The surface covered by the binder lay along two helices of a bacterial DUF7768 domain-containing protein, where nonpolar side chains were interspersed with charged ones. The binder was a helical miniprotein of 83 residues. Everything said here about structures and binding outcomes came from computational prediction, not from measurement.

Target sequence: MYVFRDGQRRPRQHTENPMSRPIVIVESPYAGDIERNVAYARAALSDCLRRGEAPYASHLLYTQPGVLRDEVPEERNHGIEAGFEFRRVAQATVVYTDLGYSEGMKLGIRHAEALGHPIEYRSLPGWATQA

Starting binder sequence: MSIKEELKEILEEIREEIEEAKEENDGEISSKETNEIMDRVFRRHRSFLSELLKKYLGISIDELDPSELNFIIKGLYYRIANQ

Co-folded model of the target and the binder:
């Protein structure tokens, strides 16, 4: 592992153990009220960044125009498998619960459990559900 | 046979049957055909897979469709292979 210091790439030293940002996989809903769910997912990403994490949200990435056609099952499966690989190298899965649990979130949670990875459940101020 | 070896065998059976089906259809196969292949392979190994899911996840195999089960099994294989 290497770090940059004084404009030079240097091997990481024991006494120079800088805080790295843990990679976290973000779970939140997407399907349904997409505009609301995207706004929520962005707030979740912001929360992760404020916590000093390196968040990844495949449902904000692979859903961009030209990336995949969700109505084509083979392409949708590619997106799921690619997201799967990111979780495999992540340190945790973080689940944002204010809008409930979608089927995609449930699958992601089960995948994290299968991998034996930590799962953390969170809520955001101002997004708490009324019910 | 070890859990790791049995999981690897199941995953290879699925891969092999999918590739055979593609060759017979001169290209790609549908999502429906893929799911049917996965479902058949999982049924052949149902007893093992049911016990495995209960042990590691505490769930019934019937809670997952074939595509979901495939993803979960891959996750378990990775976990077990890296122990």
């Amino acid at each position: 592992m290497y770090v940059f210091r004084d404009g030079q790439r240097r091997p990481r030293q024991h006494t120079e153990n800088p805080m790295s940002r843990p990679i976290v996989i973000v779970e939140s809903p997407y399907a349904g009220d997409i505009e609301r769910n995207v706004a929520y997912a962005r707030a979740a990403l912001s929360d992760c960044l404020r916590r000093g994490e390196a968040p990844y949200a495949s449902h904000l990435l692979y859903t961009q125009p030209g990336v995949l056609r969700d109505e084509v099952p083979e392409e949708r499966n590619h997106g799921i498998e690619a997201g799967f690989e990111f979780r495999r190298v992540a340190q945790a899965t973080v689940v944002y619960t204010d809008l409930g649990y979608s089927e995609g979130m449930k699958l992601g949670i089960r995948h994290a459990e299968a991998l034996g990875h930590p799962i953390e459940y969170r809520s955001l101020p101002g997004w708490a559900t009324q019910a | 046979m070890s859990i790791k070896e049995e999981l690897k065998e199941i995953l290879e059976e699925i891969r092999e049957e999918i590739e055979e089906a593609k060759e017979e259809n001169d290209g790609e196969i549908s999502s429906k055909e893929t799911n049917e292949i996965m479902d058949r392979v999982f049924r052949r190994h149902r007893s093992f897979l049911s016990e495995l899911l209960k042990k590691y996840l505490g769930i019934s195999i019937d809670e997952l469709d074939p595509s979901e089960l495939n993803f979960i099994i891959k996750g378990l294989y990775y976990r077990i292979a890296n122990q």

The binder's third helix supplied most of the starting interface, reaching from target I80 and E81 across to target A114 and L115. Its second helix contributed S31 and L57, and E63 in the connecting loop formed a salt bridge with target R110. Each mutant was made from, and compared with, the best design so far, called the reference. Residues below belong to the binder unless assigned to the target.

The double mutant E63Q, G75V was predicted to destabilize the complex severely. No reliable binding arrangement emerged, so only the old contacts could suggest why. Glutamine lacked the charge that had paired E63 with target R110, while valine added a branched side chain where G75, in the third helix, had lain close to target F84, H111, A114 and L115. Either lost attraction or crowding could have been responsible.

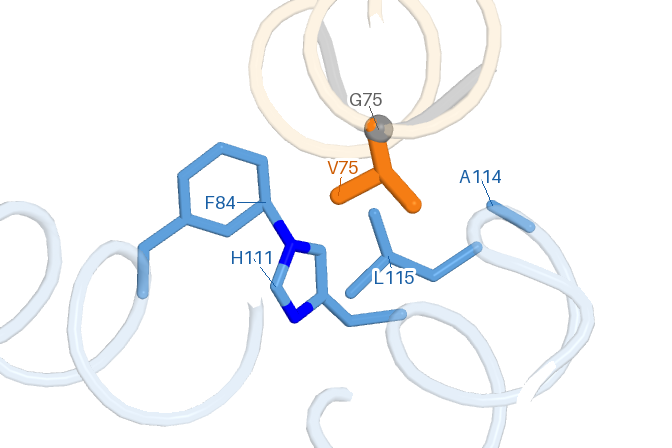
G75V, overlaid on the reference pose near target F84, H111, A114 and L115, with the old residue in gray, the new in orange and the target's in blue. Each close-up shows one of several predicted models, with close polar atoms joined by dashes; a bond that most other predictions lack is treated as absent in the text.

S67P was predicted to be tolerated, with no real gain, and the reference was unchanged. Serine and proline both only grazed target N77. Proline usually disrupts a helix, but this position near the start of the third helix probably accommodated its ring.

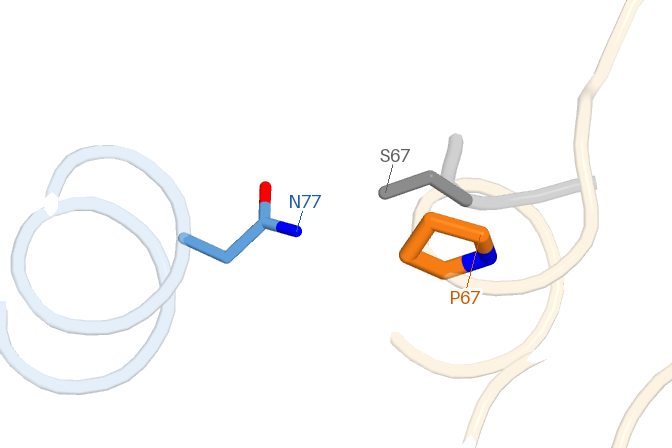
S67P beside target N77.

Together, L64R and S67A were predicted to be damaging. L64, in the loop, had brushed target R110, and S67 had brushed target N77, but the mutant could not be placed with confidence. Arginine may have been repelled by target R110, although its effect was not separated from that of the alanine.

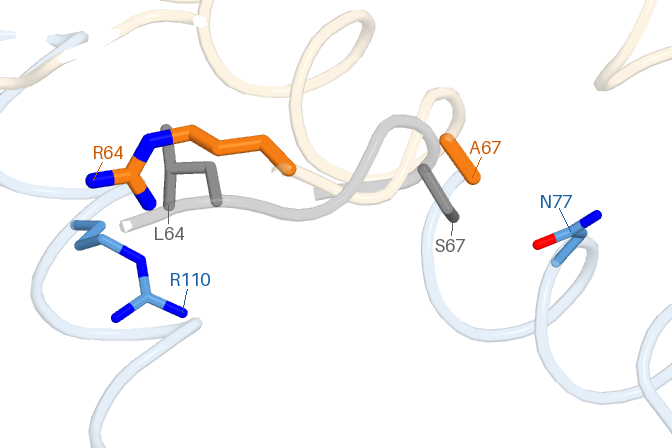
L64R and S67A with target N77 and R110.

The combination of I59Y, S67H and R79V was predicted to be highly damaging, and its binding position was uncertain. I59 and S67 had made only marginal contacts. R79, however, had hydrogen-bonded to the backbone of target E113 and lain against target A114, L115 and G116. A valine side chain could offer neither that reach nor that bond, making it a plausible contributor to the loss.

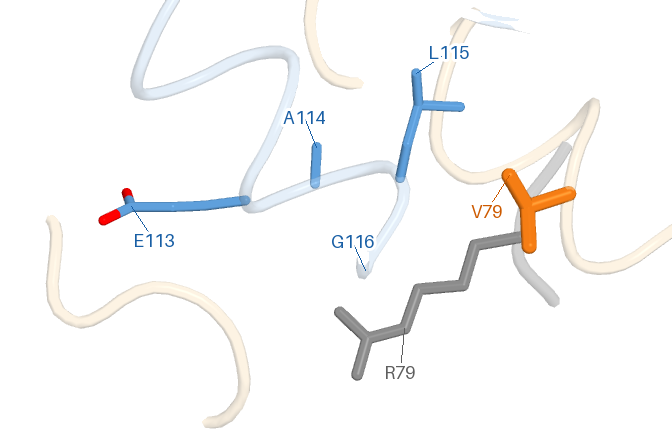
R79V, overlaid on the reference pose, with target E113, A114, L115 and G116.

A mutant carrying L57D, G75F and R79Y was predicted to destabilize the complex greatly. It gave no dependable model of the interface, and each replacement had a possible cost. Aspartate put a charge where L57 had rested against target A114 and the acidic E113, phenylalanine needed far more room than glycine, and tyrosine probably could not reproduce the hydrogen bond of R79.

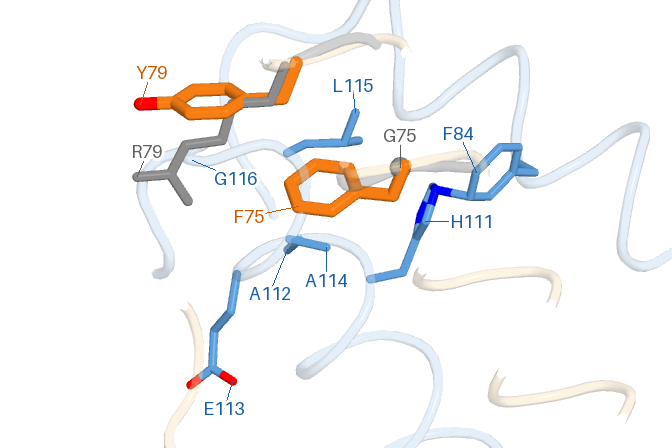
R79Y and G75F, overlaid on the reference pose, with target F84 and H111 through G116.

Pairing L57R with G75F was predicted to be severely damaging, again leaving the binding arrangement unresolved. Keeping R79 and placing a positive charge at position 57 therefore did not rescue a design containing F75. Crowding at position 75 would fit this and the earlier valine result, although both phenylalanine mutants had also given up L57.

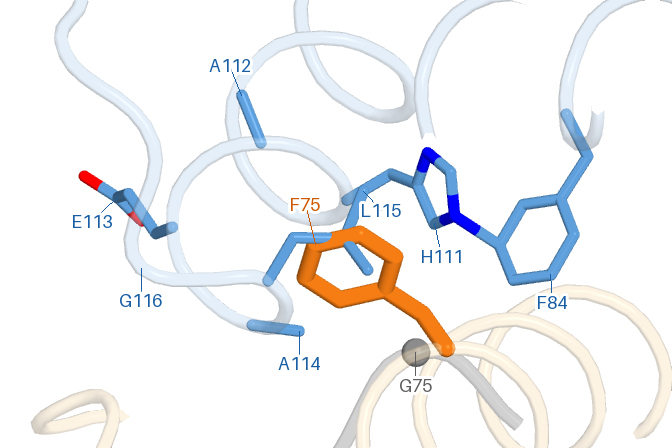
G75F, overlaid on the reference pose, with target F84 and H111 through G116.

The single replacement F71L was predicted to stabilize the complex, and this mutant became the reference. From the third helix, phenylalanine had contacted target I80 and E81, whereas leucine contacted target E81 and F84. The smaller, more flexible side chain remained hydrophobic and may have fitted better beside the target's aromatic ring.

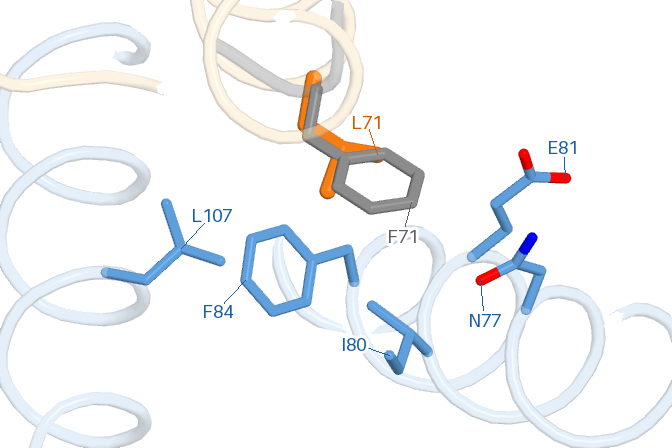
F71L among target N77, I80, E81, F84 and L107.

Introducing S31Q, E68N and R79I was predicted to destabilize the complex sharply. In the reference, S31 had hydrogen-bonded to target N77, E68 had leaned on target L107, and R79 had held the backbone of target E113. The new contacts could not be established. Every mutant lacking R79 had fared badly, which suggested a role for the arginine, though it was never replaced alone.

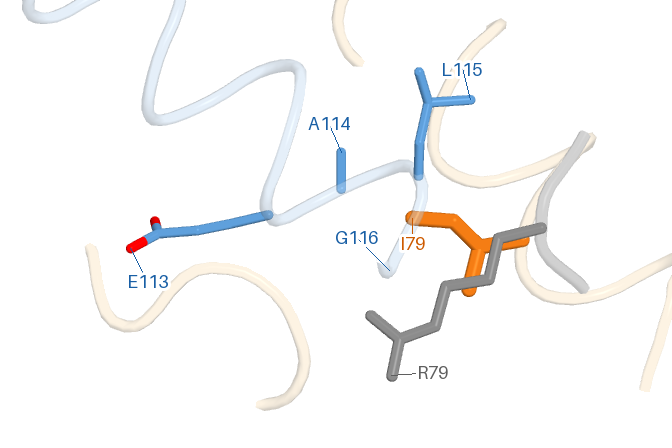
R79I, overlaid on the reference pose, with target E113, A114, L115 and G116.

S67F and I72L were jointly predicted to be advantageous, and both entered the reference. S67 had lacked a consistent partner, but phenylalanine reached target N77, I80 and E81. L72 preserved the contacts of isoleucine with target L107, R110 and H111, and S31 now rested against target E74. The extra surface buried by the ring was the likelier explanation, although neither replacement was tested by itself.

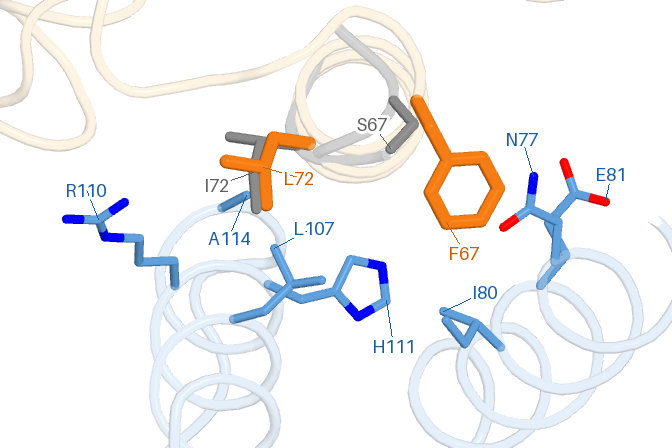
I72L and S67F with target N77, I80, E81, L107, R110 and H111.

The loop replacements I59D and E63W were predicted to be very damaging, and no trustworthy placement was found. Both original residues had engaged target R110, I59 by packing and E63 through its salt bridge. The mutant removed the nonpolar side chain from one position and the charge from the other, and a new carboxylate at position 59 apparently did not compensate.

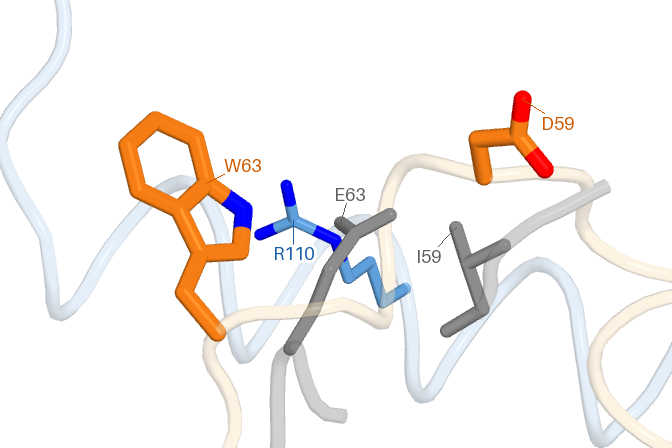
E63W and I59D near target R110.

S31E with Y78I was predicted to leave stability about the same, so the reference was retained. Glutamate stayed against target E74 and added a hydrogen bond to target N77, a gain perhaps offset by bringing two acids together. In the third helix, isoleucine covered target R88 and L115 as tyrosine had, suggesting that these contacts did not require an aromatic ring.

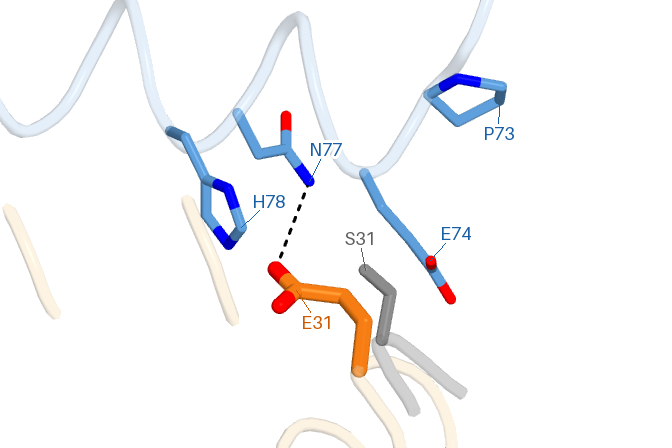
S31E with target P73, E74, N77 and H78.

The charge reversal E68R was predicted to be tolerated but was not carried forward. Arginine lay against target L107 just as glutamate had, while L72 lost its own contact with that residue. Position 68 probably used the hydrocarbon stem common to both side chains, with the terminal charge mattering little.

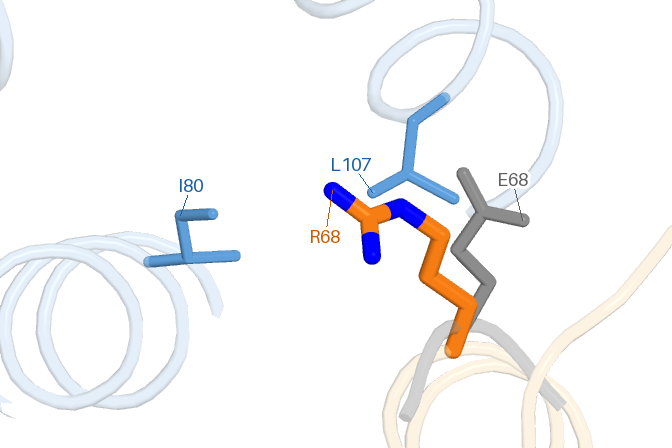
E68R beside target I80 and L107.

L71F, which restored the starting residue, was predicted to destabilize the complex strongly. Phenylalanine kept the contact with target F84 but exchanged target E81 for target I80. Elsewhere, L72 lost touch with target L107, and S31 gained a backbone hydrogen bond with target E74. These modest shifts did not explain the size of the loss, but single replacements in both directions now favored leucine.

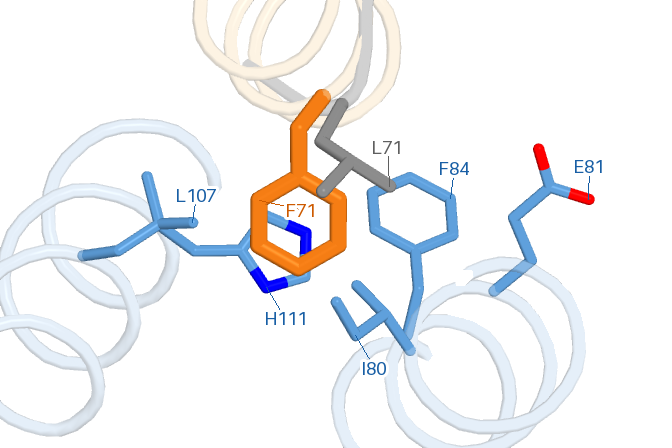
L71F among target I80, E81, F84, L107 and H111.

The triple mutant E9L, G75A, Y78I was predicted to stabilize the complex and became the new reference. Alanine settled against target A114 and L115, which glycine had only skimmed. I78 maintained the contacts with target R88 and L115, L72 lost target L107, and position 9 in the first helix had no regular target contact before or after. A methyl group may have filled a space too tight for valine or phenylalanine, and alanine also favors helices more than glycine does. Its contribution was not isolated, however.

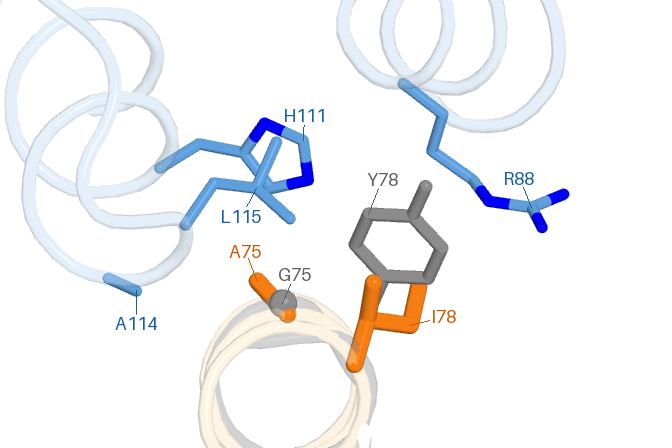
G75A and Y78I with target R88, H111, A114 and L115.

Combining L71V and L76F was predicted to be roughly neutral, and neither was kept. Valine still touched target F84 but no longer reached target E81, phenylalanine met target A114 as L76 had, and S31 gained a hydrogen bond to target E74. Position 71 thus seemed to accept a smaller aliphatic residue, at least in this pairing.

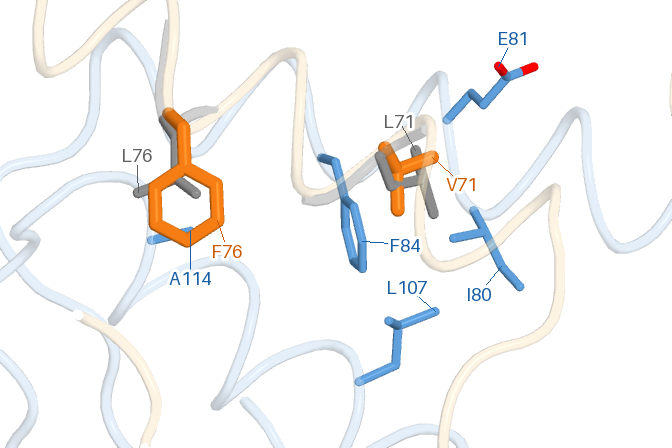
L71V and L76F with target I80, E81, F84, L107 and A114.

T34K was predicted neither to stabilize nor to destabilize the complex appreciably, and the reference stood. Neither threonine nor lysine made a lasting target contact from this position in the second helix, so the added charge presumably had little to act on.

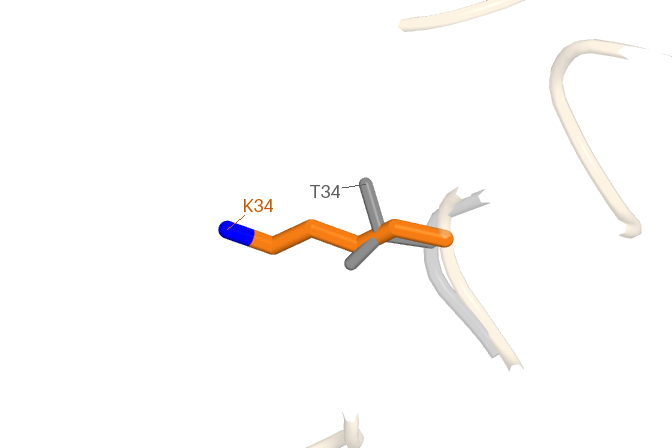
T34K, with no target residue near enough to be drawn.

The replacements A21K, S31E and M38R were predicted to be tolerated, without improving on the reference. K21, in the first helix, did not engage the target. E31 again lay against target E74 and hydrogen-bonded to target N77, and R38 in the second helix formed a new salt bridge with target E81. These polar contacts may have only repaid the cost of displacing water and ordering long side chains.

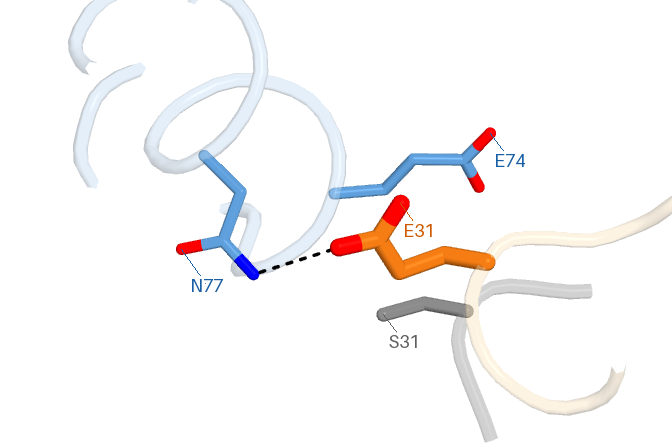
S31E with target E74 and N77.

The best design overall was therefore the reference carrying E9L, S67F, F71L, I72L, G75A and Y78I. It was predicted to form a far more favorable complex than the starting binder, and its interface was modelled with confidence.

Final binder sequence: MSIKEELKLILEEIREEIEEAKEENDGEISSKETNEIMDRVFRRHRSFLSELLKKYLGISIDELDPFELNLLIKALYIRIANQ

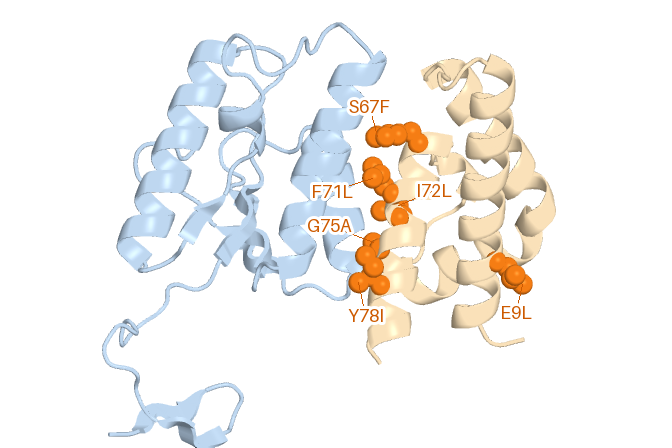
The whole final complex, with the target in pale blue, the binder in pale orange and side chains that differ from the start as orange spheres.

Against this target, the predictions favored a helix presenting hydrophobic side chains of well-matched size. The preferred design had an aromatic ring at position 67 against target N77, I80 and E81, leucine at 71 against target E81 and F84, and alanine at 75 against target A114 and L115. Nonpolar residues at 72, 76 and 78 completed that face and allowed some variation. Around it, the favored designs kept L57 on target E113 and A114, a nonpolar I59 and an acidic E63 on target R110, and R79 bonded to the backbone of target E113. Position 68 accepted either charge, and extra polar contacts from 31 and 38 brought no evident benefit.

The clearest thing to avoid was phenylalanine at 71. On the less direct evidence of combined replacements, the predictions also disfavored valine or phenylalanine at 75, a charge at 57, the loss of R79, and disruption of the loop residues facing target R110.